Engineer: The target is a bacterial RNase III inhibitor.

Target sequence: MSDAPSSDASSSTDRLVLMRGDLTTVAADALVNTANASLMGGGGVDGALHRAAGPRLRAECRKLRGCPMGEARITGAGLLPARYVIHAVGPMWRGGQHGERELLANCYRQVFALVEAHDLRSVAFPSIATGVYGFPIEEAAPIALRAMLSALERLASLERVTAVLFSDADLAVYRRTLDALRTPSPA

Starting binder sequence: MKLTIEEQIEKFKQEYKDLAEQLVKDYQPKLSPAEFQIFMQNAFDGFKNYVKELLKKAGLPEDYYDFNQ

Predicted starting complex, target first:
């Protein structure tokens, strides 16, 4: 008799952590920034990451010369407790009729493509686009969580994905959404 | 040789101006005027916040630099 290999203990739900907290303090191979298309910093999580990382992060971002909505780029992490920052530029919410859901999904796809390309074992996320850009969190959460679960299934070396939410309300939405994704819907 | 605070801000402003021109070109046709204004303001808030942090580190008041120039 043998127990399932560690991959069973590393199933997608076991390796996905939802928490409330300050992303700038979470140790991971990469931290995901909720960036704007300039990559030069903004408010919220973006501002906090730049303040904590120090000036080297901004210098690297300047060299990228921006990033389109729906895409992601990678830099070093400066003084953050990470090796990299992955800057994801989410869409502005325009009522849902302008491809916003596809653009948000593409952000997550590009983040996980960078995770794979750099052989990263852990990554921590904010909720992309749900702040100033106004993406409803009830719609963003399933997009984010499906992408995270899919990446954990596909990338054997990925040991942990952490979603770091700013508020208890946002965390509750993520937890309900994850529960729904693990529970088959009634037909 | 270190740049003065004014030189640092001006260098950063010039870099930001070039990037902002590209953002106008890329996004102004795609967004309504109101949406575009929000989009550009978010990017400009990053510039303002960084200038405010530079001023604070230099011991200067936030109104030392006129963002409306």
């Amino acid at each position: 008799m043998s127990d399932a290999p560690s991959s069973d203990a590393s199933s997608s739900t076991d390796r996905l952590v939802l928490m409330r907290g300050d992303l700038t303090t979470v140790a991971a191979d990469a931290l995901v920034n909720t960036a704007n298309a300039s990559l030069m910093g903004g408010g919220g999580v973006d501002g906090a990451l730049h303040r904590a990382a120090g000036p080297r992060l901004r210098a690297e971002c300047r060299k990228l010369r921006g990033c389109p909505m729906g895409e992601a780029r990678i830099t070093g992490a400066g003084l953050l407790p990470a090796r990299y920052v992955i800057h994801a530029v989410g869409p502005m919410w325009r009522g849902g009729q302008h491809g916003e859901r596809e653009l948000l999904a593409n952000c997550y796809r590009q983040v996980f493509a960078l995770v794979e390309a750099h052989d990263l074992r852990s990554v921590a996320f904010p909720s992309i686009a749900t702040g100033v850009y106004g993406f409803p969190i009830e719609e963003a959460a399933p997009i984010a969580l499906r992408a995270m679960l899919s990446a954990l299934e596909r990338l054997a070396s990925l040991e942990r994905v952490t979603a770091v939410l700013f508020s208890d309300a946002d965390l509750a939405v993520y937890r309900r959404t994850l529960d729904a994704l693990r529970t088959p819907s009634p037909a | 040789m270190k740049l003065t605070i004014e030189e640092q801000i001006e260098k950063f402003k010039q870099e930001y101006k070039d990037l902002a021109e590209q953002l106008v070109k890329d996004y102004q046709p795609k967004l309504s005027p109101a949406e575009f204004q929000i989009f550009m303001q978010n990017a400009f808030d990053g510039f303002k916040n960084y200038v405010k942090e530079l001023l604070k580190k230099a011991g200067l008041p936030e109104d030392y630099y006129d963002f409306n120039q």

Analyst: All structures and binding outcomes here are computed predictions rather than measurements.

Engineer: Does E15N/L31Y/E35V give stronger binding than the starting sequence?

Analyst: No, predicted binding weakens sharply. In the starting binder, E15 on helix 1 forms a salt bridge with target R62. L31 in the loop and E35 on helix 2 both rest against target R94, with E35 also pairing with its charge. The variant has no reliable docked position, and the loss cannot be assigned to any single edit. The starting binder remains the parent sequence.

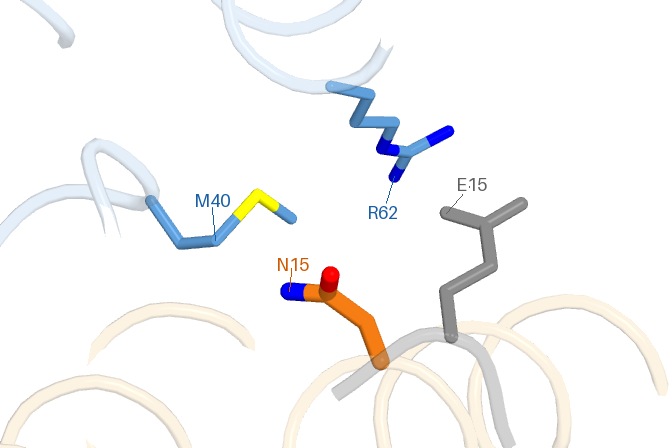
E15N is overlaid on the earlier pose near target M40 and R62, with the old side chain gray, the new one orange and target residues blue. Dashes in these pictures mark polar contacts in a single prediction; the discussion ignores those that don't recur across predictions.

Engineer: Good or bad for binding: K11D/I38K/F39L?

Analyst: Very bad, by prediction. Binder K11 on helix 1 has no consistent partner. On helix 2, I38 lies against target M92, and F39 against target A37, M69 and M92. The variant finds no convincing binding mode. A lysine beside that nonpolar patch may be costly, but these edits are not separated here, and none is kept.

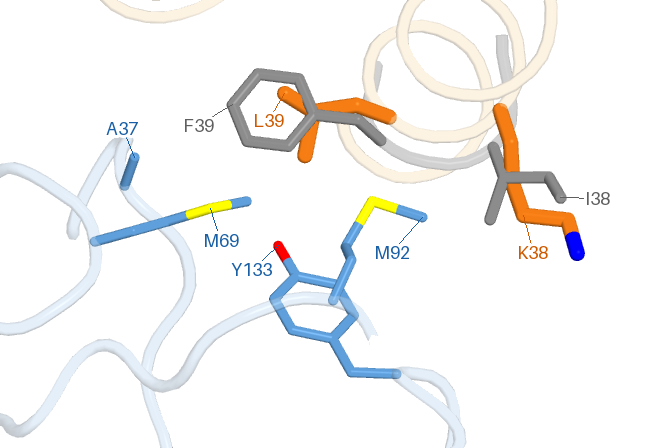
F39L and I38K are overlaid on the earlier pose near target A37, M69, M92 and Y133.

Engineer: Suppose someone swaps in E35Q. Is that an upgrade?

Analyst: Yes, a predicted upgrade. The binder's glutamate pairs with target R94, whereas the glutamine sits against target M92 and hydrogen-bonds to the backbone of W93. Binder I38 loses its contact with M92 in this model. An amide can donate a hydrogen bond as well as accept one, which may suit this target loop better than an exposed charge pair does. E35Q joins the parent sequence.

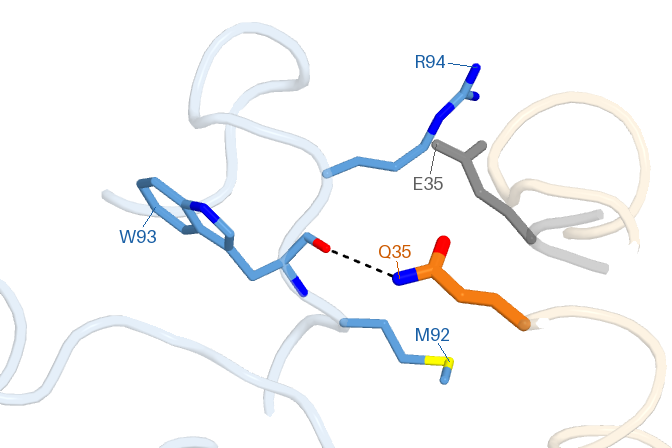
E35Q is shown with target M92, W93 and R94.

Engineer: What would you expect from applying Y50E to that parent sequence?

Analyst: Expect much weaker binding. Binder Y50 on helix 2 lies across target M40, R58, A59 and R62, and hydrogen-bonds to R62. With glutamate there, the complex becomes too uncertain to read. An acid could complement those arginines, but in this sequence it apparently does not make up for the ring's broad surface. Tyrosine stays.

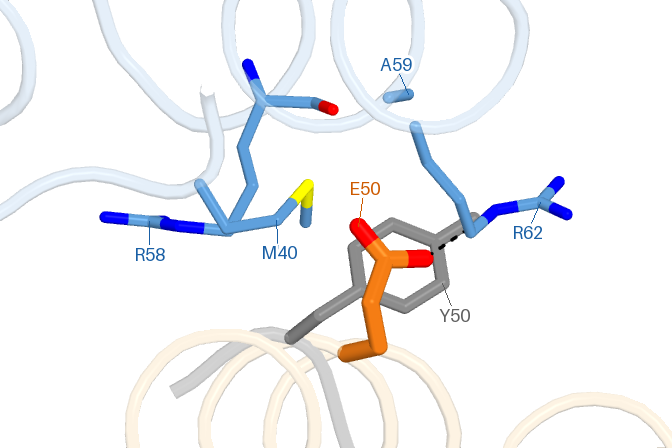
Y50E is shown with target M40, R58, A59 and R62.

Engineer: Sum up the binding consequence of L19E/P29D/E53G.

Analyst: A steep predicted decline. On binder helix 1, L19 rests on target S38 and P29 only grazes target R94. On helix 2, E53 meets target P55 and forms a salt bridge with R58. The variant cannot be placed reliably. Charging a packing residue could hurt, as could putting flexible glycine in a helix, but neither effect is isolated. The parent sequence stands.

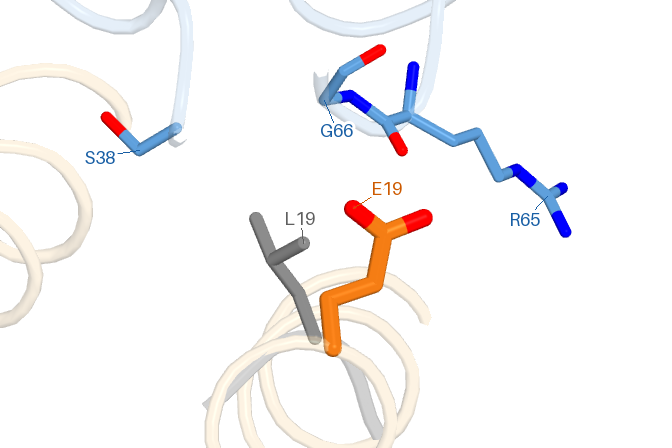
L19E is overlaid on the earlier pose near target S38, R65 and G66.

Engineer: Does K11W impair binding?

Analyst: Yes, predicted binding is severely impaired. Binder K11 only brushes target R62, yet tryptophan leaves no dependable bound arrangement. The bulky ring might crowd the edge of the interface, but so faint a contact does not explain so large a loss. The edit is dropped.

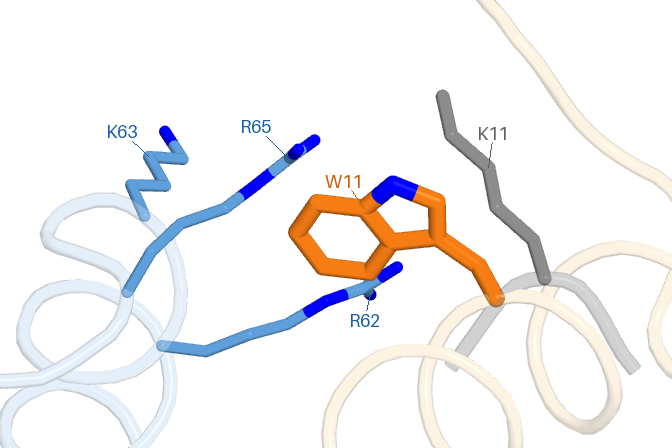
K11W is overlaid on the earlier pose near target R62, K63 and R65.

Engineer: Does E15Q bring stronger binding than the parent sequence has?

Analyst: No, modelled binding weakens greatly. In the parent sequence, binder E15 forms salt bridges with target R62 and R65 and also lies against R65. Glutamine has nearly the same shape without the charge, and no trustworthy complex emerges. That suggests the negative charge itself matters, which also fits the earlier variant containing E15N. E15 stays.

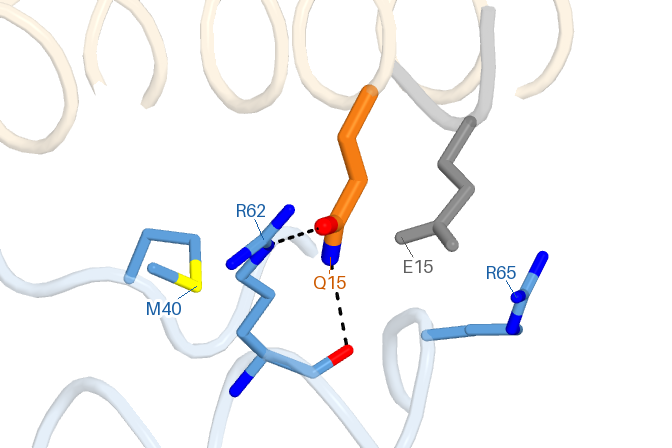
E15Q is shown with target M40, R62 and R65.

Engineer: Is Q8S good or bad for binding?

Analyst: Neither, as far as the prediction goes. Position 8 is on binder helix 1, and neither glutamine nor serine keeps a contact with the target, so shortening the side chain probably costs the interface little. The parent sequence keeps Q8.

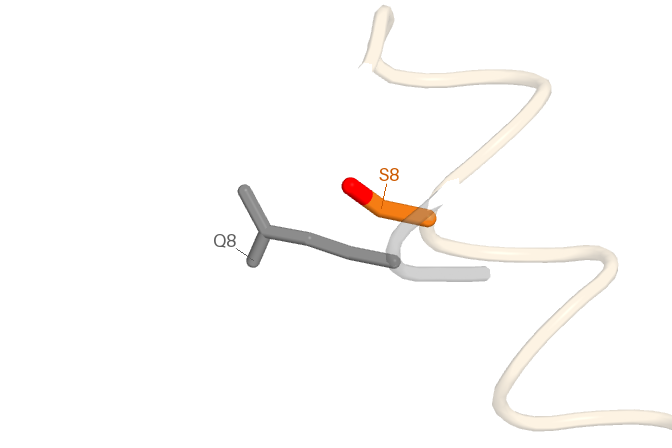
Q8S is shown with no target residue close enough to draw.

Engineer: Would swapping in E53Y be an upgrade?

Analyst: No, a predicted downgrade. The tyrosine still touches target P55 but gives up the glutamate's packing and salt bridge with target R58. Elsewhere, binder I38 gains contact with target M92 and binder N42 with target N36, while binder E15 stops packing against target R65. The gains apparently do not offset the losses around the arginines, so E53 stays.

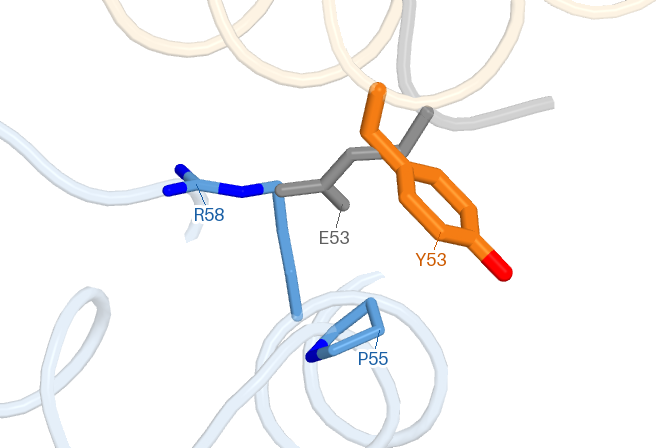
E53Y is shown with target P55 and R58.

Engineer: What would you expect with L23F/N49S/Y50E?

Analyst: Expect much stronger binding. On binder helix 1, L23 hardly reaches target A37, while the larger F23 covers both A37 and S38. On helix 2, N49 only skims target R58, whereas S49 rests against it and makes a backbone hydrogen bond with it. Binder E50 keeps the tyrosine's contacts with target M40, R58 and R62, loses A59, and forms salt bridges with both arginines.

Elsewhere, binder L31 and N42 gain contacts with target M69 and N36 respectively, and binder K11 comes near the like charge of target R62. Binder F12, E15 and E53 lose their respective packing on target M40, R65 and R58.

Engineer: How does that square with Y50E alone?

Analyst: Its effect seems to depend on its company. F23 or S49 may seat the binder so that the glutamate can reach both arginines, or they may help enough to outweigh its cost. The credit belongs to the combination, and all three edits enter the parent sequence.

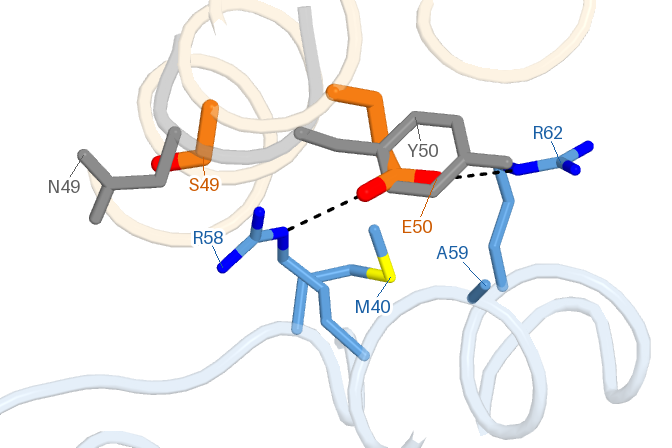
Y50E and N49S are shown with target M40, R58, A59 and R62.

Engineer: In brief, what is the consequence of F39L on its own?

Analyst: A large predicted improvement. Binder F39 touches target A37, M69 and M92, while leucine keeps only A37. Binder E15 regains its packing on target R65, and binder L31 leaves target M69. These contacts do not readily explain the gain, though a smaller side chain might fit better now that binder F23 also lies on A37. The earlier loss with K11D/I38K/F39L may therefore reflect the other edits or the different background. F39L is carried forward.

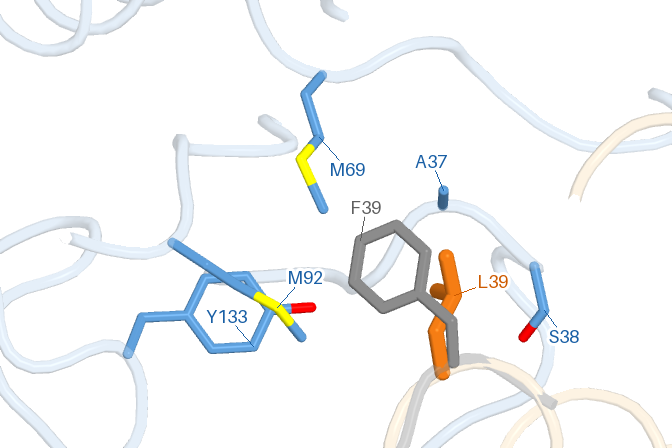
F39L is shown with target A37, S38, M69, M92 and Y133.

Engineer: Is binding impaired by Y27R?

Analyst: Yes, heavily, according to the prediction. Binder Y27, late in helix 1, lies against target M69 and hydrogen-bonds to its backbone. With arginine, the binder has no credible placement. Arginine can donate hydrogen bonds too, but its flexible, charged side chain is probably a poor substitute for a rigid ring against methionine. Y27 stays.

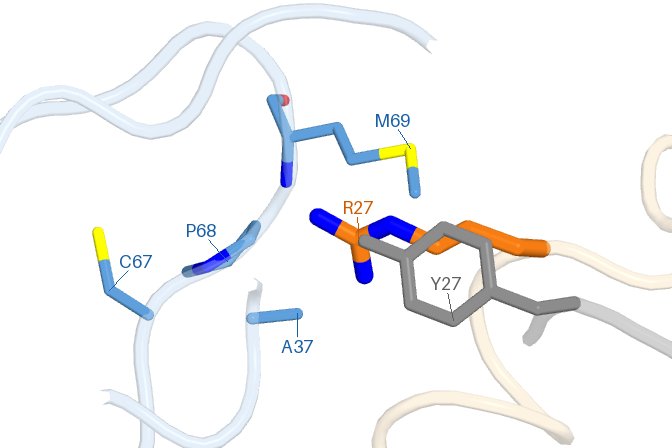
Y27R is overlaid on the earlier pose near target A37, C67, P68 and M69.

Engineer: Does F23N/Y27W/E53D strengthen binding over the parent sequence?

Analyst: No, computed binding is far weaker, and the binder shifts on the target. Binder N23 only grazes target S38, where F23 covers A37 and S38. Binder W27 lies on target A37, S38 and G66, without the tyrosine's hold on M69. Binder D53 leaves target P55 for a salt bridge with target R51.

Binder L19, I38 and L39 pick up target M40, Y133 and N36 respectively, but K11, F12 and E15 all part from target R62. The new contacts seem not to replace the old anchors, although no single edit can be blamed. None is kept.

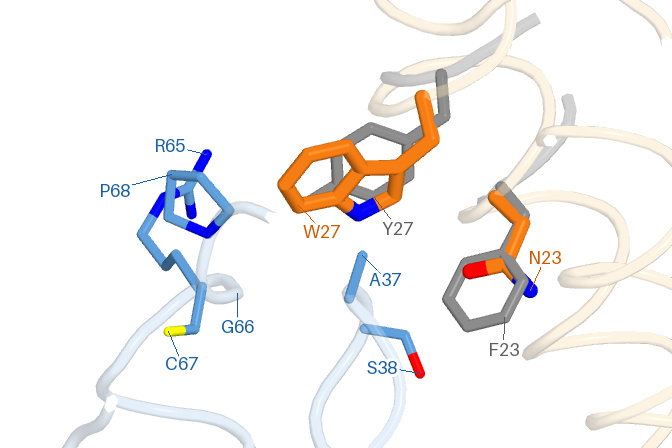
Y27W and F23N are shown with the old binder overlaid on the new pose, near target A37, S38, R65, G66, C67 and P68.

Engineer: Good or bad for binding: S49D?

Analyst: Neither; predicted binding is about the same. Like serine, the binder's aspartate rests against target R58 and makes the backbone hydrogen bond. No salt bridge appears, which may be why the added charge brings no clear benefit. The parent sequence keeps S49.

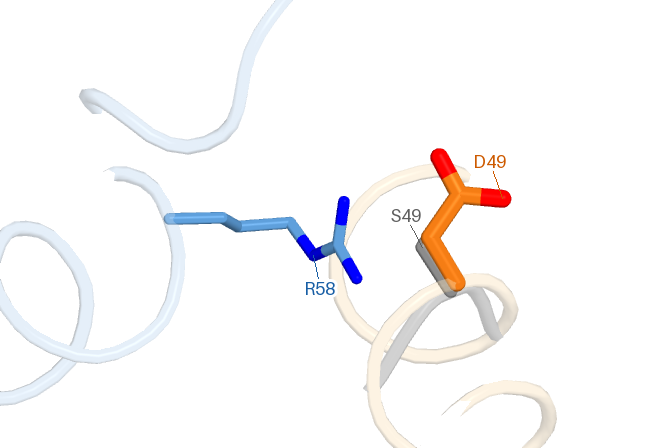
S49D is shown with target R58.

Engineer: Suppose F12E/K13R/N42D goes in. Is that an upgrade?

Analyst: No, a major predicted downgrade. On binder helix 1, F12E trades packing against target R62 for a salt bridge with it, and position 13 has no lasting target contact either way. On helix 2, D42 touches target N36 as N42 does. Binder K11 moves away from R62, binder S49 loses its hydrogen bond with target R58, and binder E53 leaves target P55. Since binder E15 and E50 already pair with R62 in the parent sequence, another acid may be worth less than the ring, but the edits are not separated. The variant is set aside.

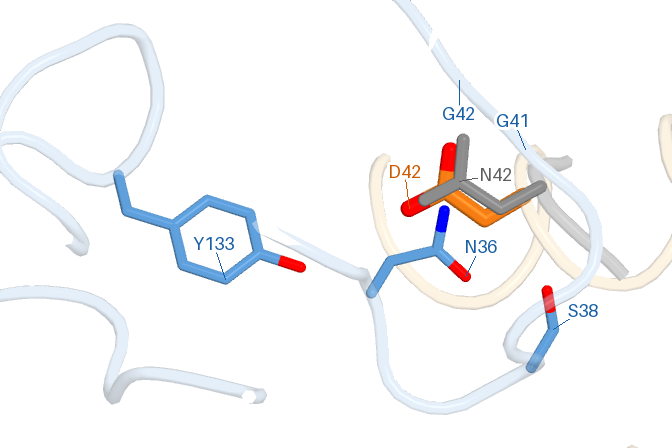
N42D is shown with target N36, S38, G41, G42 and Y133.

Engineer: Which design is best overall?

Analyst: The one carrying L23F/E35Q/F39L/N49S/Y50E. Its interface is confidently modelled, and it is predicted to bind far better than the start.

Final sequence: MKLTIEEQIEKFKQEYKDLAEQFVKDYQPKLSPAQFQILMQNAFDGFKSEVKELLKKAGLPEDYYDFNQ

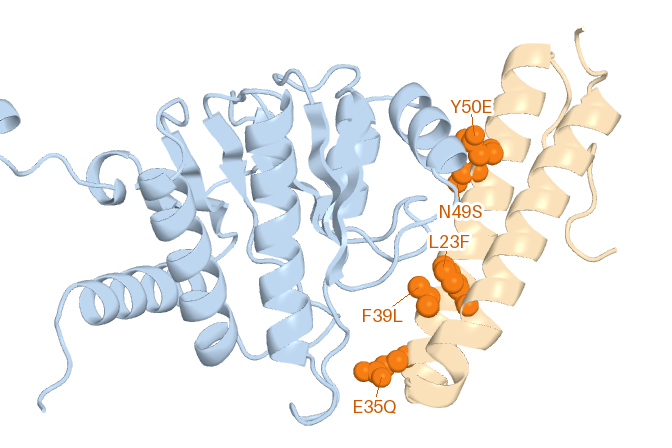
The whole final complex is shown with the target pale blue, the binder pale orange and the side chains that differ from the start as orange spheres.

Engineer: What does this target want from a binder?

Analyst: The predictions favor well-placed acids facing the target's arginines. The clearest case is binder E15, paired with target R62 and R65. Binder E50 bridges target R58 and R62, but is favored only in the company of F23 and S49. Nearby, binder F12 packs against R62, position 49 takes serine or aspartate, and position 53 does better with glutamate than tyrosine.

Along the target's loops, the predictions favor uncharged side chains: binder L19 and F23 over target S38 and A37, leucine at 39 alongside F23, Y27 at target M69, and Q35 at target M92 and W93. The last two combine packing with a hydrogen bond to the target's backbone.

They disfavor neutralizing binder position 15, tryptophan at 11, arginine at 27 and Y50E alone. Polar or charged replacements at 12, 19, 23 and 38 also look risky, though that evidence comes only from combined edits.